How can a helix match a surface where charged groups lie right beside nonpolar ones? This site on PixA, from Xenorhabdus, mixes acidic and basic side chains with valines, methionines and aromatic rings, so a binder must cover oily patches without stranding a charge.

Target sequence: MKMIDILMAIRTEDIINDYGKLSKDINKPVSLHPSVVYDKYIRILPEDEKVVSIDDVGDIVIKANVGDMIRFNGITLNNNPMYSISVLKFAPMAEKMIQEDVVKMMDLPKVEHYIKMMPVMKMDNPLDVDMQKIKSYYWMIEVNELPYHGSVRVMYYECIIGIYKEGVLQGYVAIEPGIVLDNK

Starting minibinder, 64 residues: MTEKERREDAITDLLRAANKLESELAYIRNQRERLGDSSGFTDEEVEELERELERVLRELEKVL

The binder meets PixA through the first of its two helices. All structures and binding effects here are computed predictions, with none measured. Each step modifies the best design so far, called the reference, and is compared with it. Substitutions are always in the binder.

Step 1. I11 rests against target Q99. What does I11V do?

Prediction: Binding is expected to stay about the same. Valine still reaches Q99, so the extra carbon of isoleucine seems dispensable. The reference keeps I11.

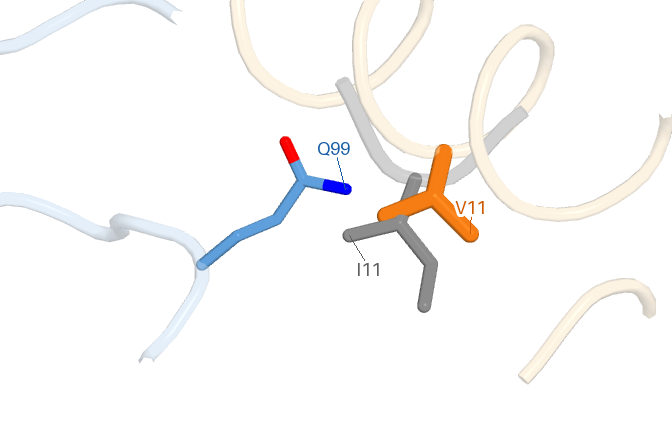
I11V beside target Q99, with the old side chain gray, the new one orange and target residues blue. Dashes in these pictures mark polar contacts in a single prediction; a bond that most other predictions lack is treated as absent in the text.

Step 2. N19 hydrogen-bonds to target K96 and lies against K96 and Y156. What follows from N19E?

Prediction: It is expected to hurt greatly and is dropped. No reliable binding arrangement emerges. One possible reason is repulsion between the new carboxylate and nearby target E176.

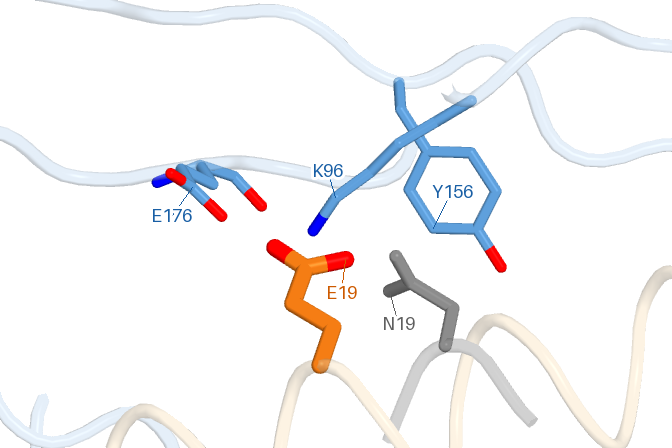
N19E with target K96, Y156 and E176.

Step 3. A26 has no steady contact with PixA. How does A26R fare?

Prediction: It is expected to help, and R26 enters the reference. The arginine forms a salt bridge with target E176, though it approaches the positive K96. Binder E22 also pairs with target K96, and binder N30 engages target S31, so the gain need not come from the arginine's own bridge.

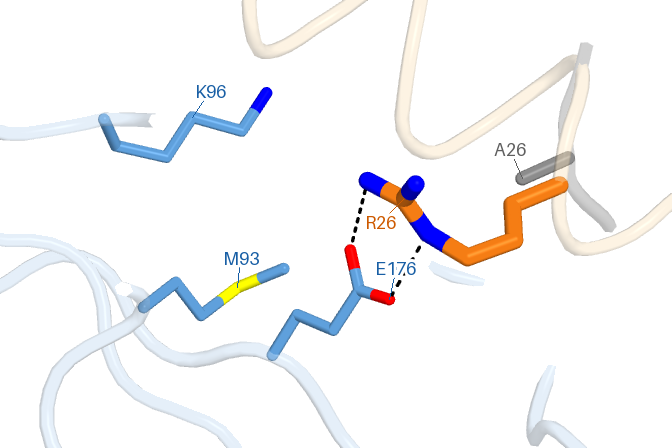
A26R with target M93, K96 and E176.

Step 4. R32, on the first helix, makes no lasting target contact. Does R32L matter?

Prediction: It is expected to hurt badly, so R32 stays. Leucine also lacks a target partner, and small shifts in hydrogen bonding around target K96 do not explain the loss.

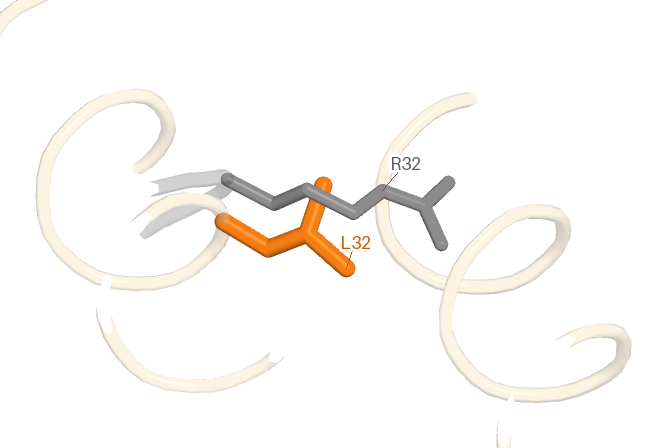
R32L, with no target residue close enough to draw.

Step 5. R26 pairs with target E176 and sits near K96. What happens with R26V?

Prediction: Little change is expected, and R26 remains. Valine only grazes target S31 and E176. Perhaps losing the salt bridge is offset by removing repulsion from K96.

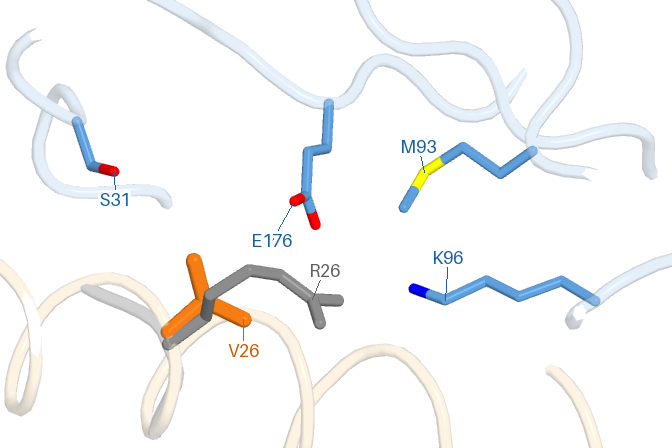
R26V with target S31, M93, K96 and E176.

Step 6. T12 hydrogen-bonds to target Q99. What is the effect of T12V?

Prediction: This is expected to help, and V12 joins R26 in the reference. Valine lightly brushes target Q99, V152, R153 and V154, while binder L15 and N19 gain contacts with target M97. A methyl group may suit the neighboring valines better than a hydroxyl does.

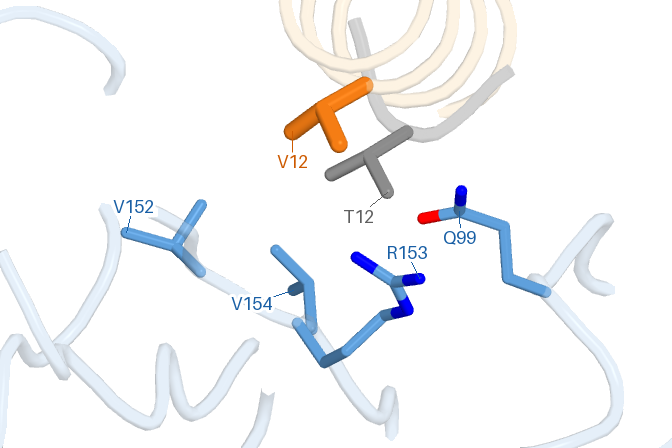
T12V with target Q99, V152, R153 and V154.

Step 7. R16 forms salt bridges with target D55 and D59 and lies across V57 and V154, while binder R26 pairs with target E176. What do R16Y and R26H do together?

Prediction: They are expected to hurt severely, and neither is kept. The binder cannot be placed with confidence. Lost charge pairing is a plausible cause, but this step cannot divide the blame.

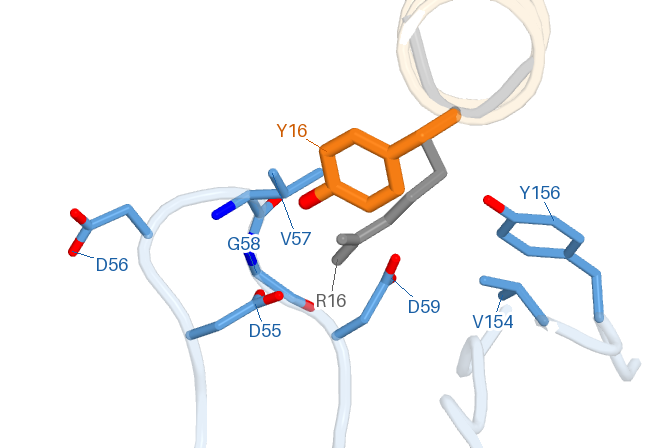
R16Y laid onto the reference pose, near target D55, V57, D59 and V154.

Step 8. Y27 nestles against target Y19, S31, L32, H33 and P34. How does Y27S compare?

Prediction: It is expected to hurt greatly, so Y27 stays. Serine hydrogen-bonds to target H33 and the S31 backbone but loses Y19, L32 and P34. The new bonds apparently cannot replace the ring's broad packing.

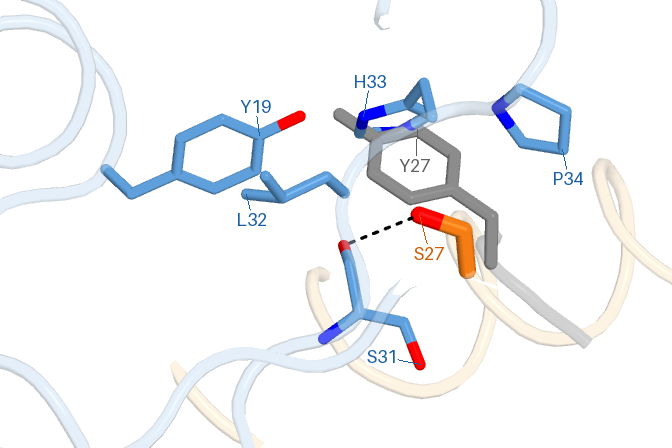
Y27S with target Y19 and S31 through P34.

Step 9. Y27 covers that same patch, and R34 touches target V30 and hydrogen-bonds to the target Y19 backbone. What about Y27W with R34I?

Prediction: The pair is expected to be roughly neutral and is not adopted. Tryptophan keeps the ring's partners and bonds to the target S31 backbone, while I34 has no steady contact. The patch seems to accept another aromatic, although opposing effects could cancel.

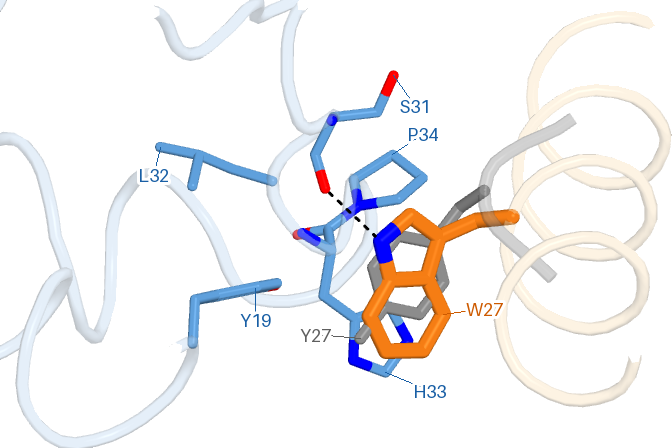
Y27W with target Y19 and S31 through P34.

Step 10. Q31 just grazes target Y19. What does Q31N change?

Prediction: Binding is expected to be much the same, and Q31 remains. The shorter amide loses a contact that probably contributes little.

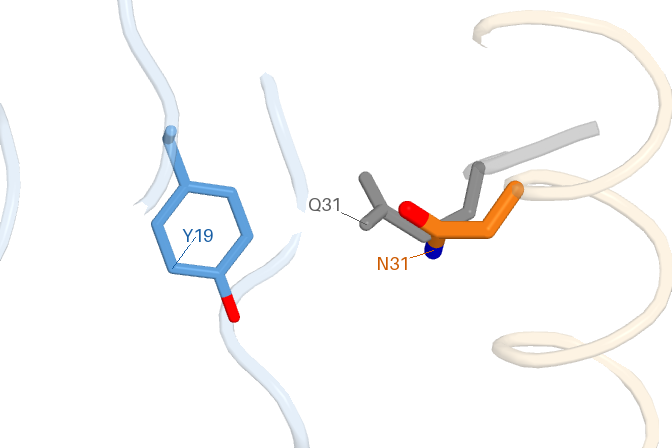
Q31N beside target Y19.

Step 11. V12 lightly meets target Q99, V152, R153 and V154. How does V12I fare?

Prediction: No clear change is expected, so V12 stays. Isoleucine sits more firmly against Q99 and V152, suggesting that either branched nonpolar side chain serves here.

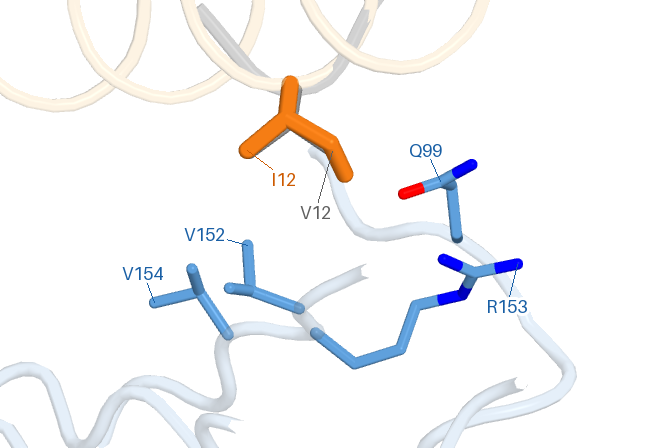
V12I with target Q99, V152, R153 and V154.

Step 12. R16 pairs with target D55 and D59 and rests on V57 and V154. What does R16Q do?

Prediction: It is expected to hurt and is set aside. Glutamine hydrogen-bonds to the aspartates and still touches V57, but a neutral amide probably complements this acidic spot less well than a positive charge.

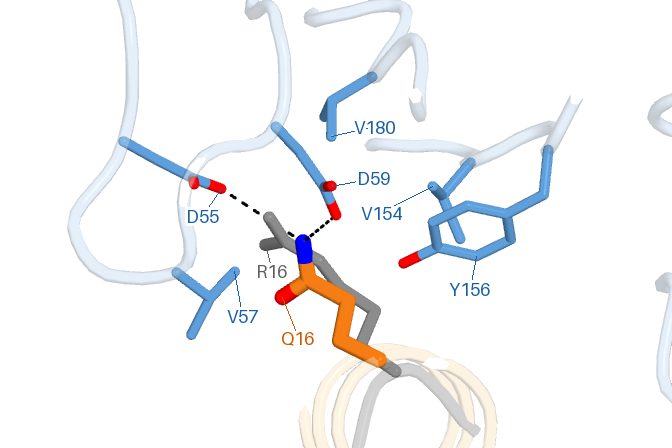
R16Q with target D55, V57, D59 and V154.

Step 13. With R16 contacting those same aspartates and valines, what follows from R16L?

Prediction: Leucine is expected to hurt severely, leaving the reference unchanged. No dependable bound arrangement is found. The likely reason is that leucine offers the aspartates neither charge nor hydrogen bonds.

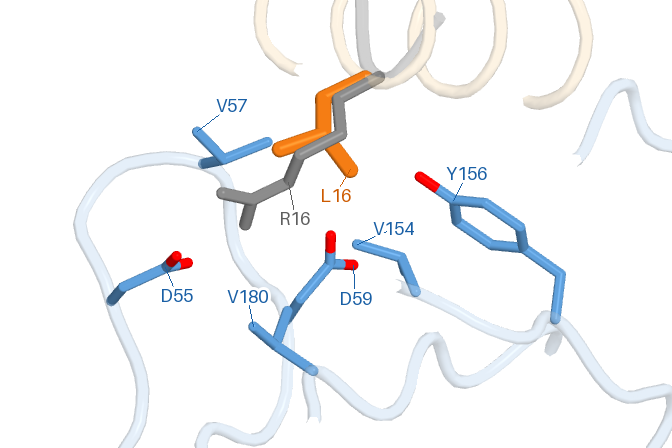
R16L laid onto the reference pose, near target D55, V57, D59 and V154.

Step 14. L15 lies against target M97, I98 and Q99, and binder E24 hydrogen-bonds to target H33. What do L15R and E24R do?

Prediction: Together they are expected to hurt greatly, and both are discarded. The binder's placement becomes uncertain. Putting a charge against methionine and isoleucine may be costly, but the charge reversal at position 24 could also be responsible.

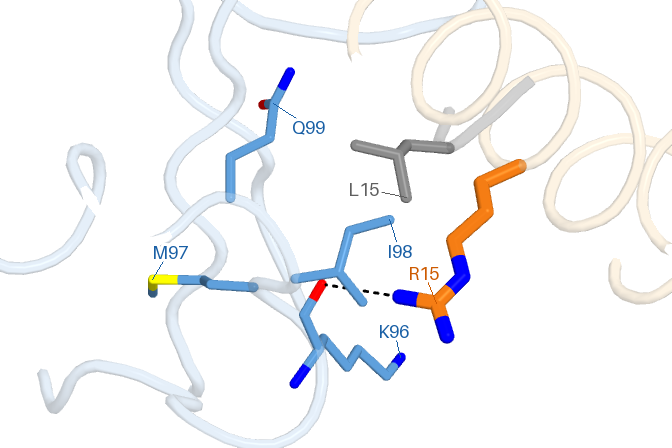
L15R with target K96, M97, I98 and Q99.

Step 15. E24 bonds to target H33, and R26 pairs with target E176. How do E24N and R26F fare?

Prediction: They are expected to hurt badly, and neither is retained. N24 only skims target H33, P34 and S35, while F26 leans on target S31. Contacts with target M97 are also lost. The missing H33 bond or the bulky ring might be at fault, but neither is tested alone.

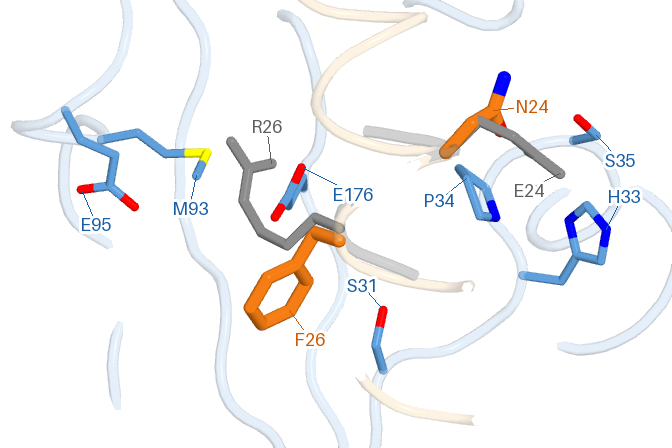
E24N and R26F with target S31, H33, P34, S35 and E176.

Step 16. R26 pairs with target E176 near K96, while S38, in the binder's loop, has no steady target partner. What about R26A with S38T?

Prediction: Binding is expected to hold about level, and the reference stands. Neither new residue keeps a target contact. As in step 5, the E176 salt bridge appears dispensable. The contacts do not explain why restoring alanine fails to undo the gain of step 3.

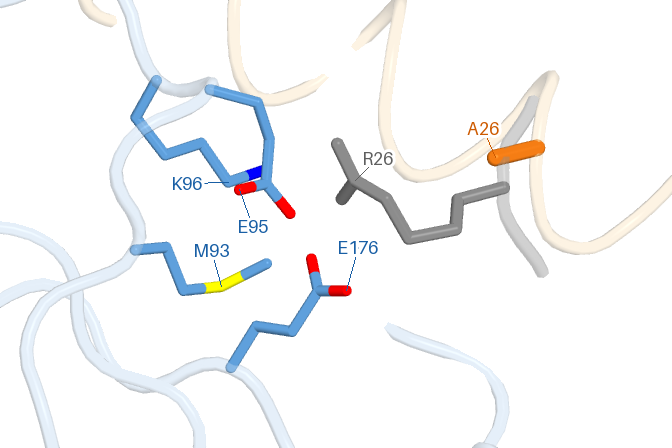
R26A with target M93, E95, K96 and E176.

Step 17. R16 pairs with target D55 and D59, while N19 touches target K96 and Y156 and hydrogen-bonds with K96 and M97. What do R16K and N19H do?

Prediction: The pair is expected to help, and both enter the reference. K16 keeps a salt bridge with target D55. H19 hydrogen-bonds to target E95 and E176 and rests against Y156. Histidine may suit these acidic neighbors, which would fit the glutamate result in step 2, but neither substitution can take sole credit.

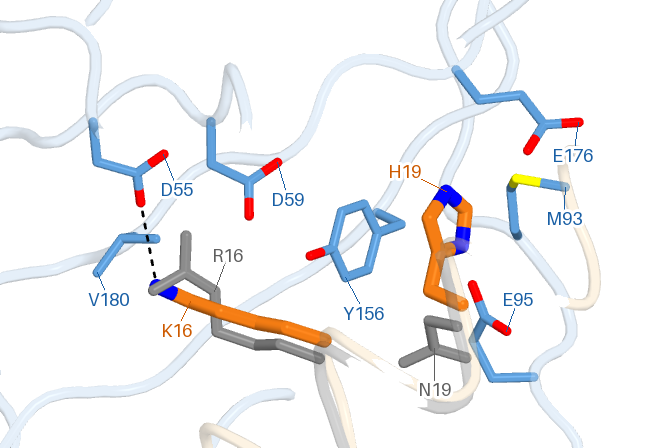
R16K and N19H with target D55, D59, E95, Y156 and E176.

Step 18. K4 leans on target Y148, and E47, on the binder's second helix, has no steady target contact. What follows from K4G with E47A?

Prediction: Little difference is expected, and neither is kept. Neither new residue holds a contact with PixA, so the K4 packing seems minor.

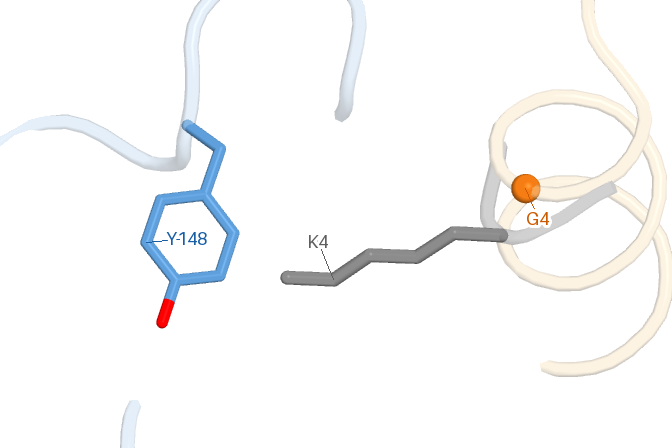
K4G beside target Y148.

The best design carries T12V, R16K, N19H and A26R. It is predicted to bind far better than the start, with a confidently modelled interface.

Final sequence: MTEKERREDAIVDLLKAAHKLESELRYIRNQRERLGDSSGFTDEEVEELERELERVLRELEKVL

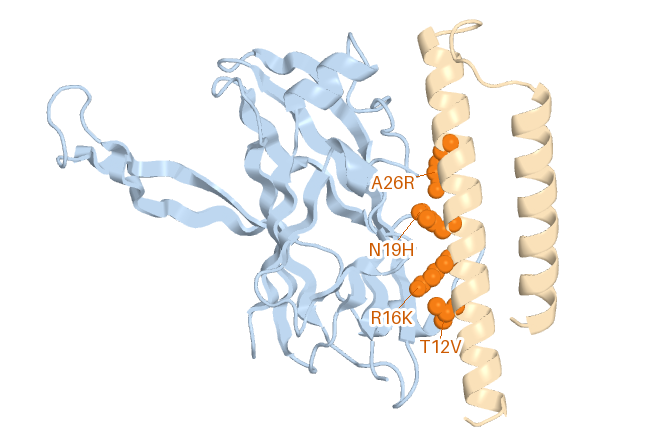
The final complex, with PixA pale blue, the binder pale orange and the side chains from T12V, R16K, N19H and A26R as orange spheres.

The predictions favor a first helix whose chemistry changes along its length to match PixA. Binder position 12 suits valine or isoleucine beside target V152. Position 16 favors a positive charge facing target D55 and D59. Histidine at 19, tested only alongside K16, fits among target E95, Y156 and E176. Position 27 favors a large aromatic ring over target Y19 and S31 through P34. Binder L15 and E24 are worth preserving, though the evidence comes from paired substitutions. Arginine is favored at 26 when first introduced, but small residues also appear tolerated.

The predictions argue against an uncharged residue at 16, glutamate at 19, serine at 27, and the pairs L15R with E24R and E24N with R26F. They also disfavor leucine at 32, even though that position makes no steady contact with the target.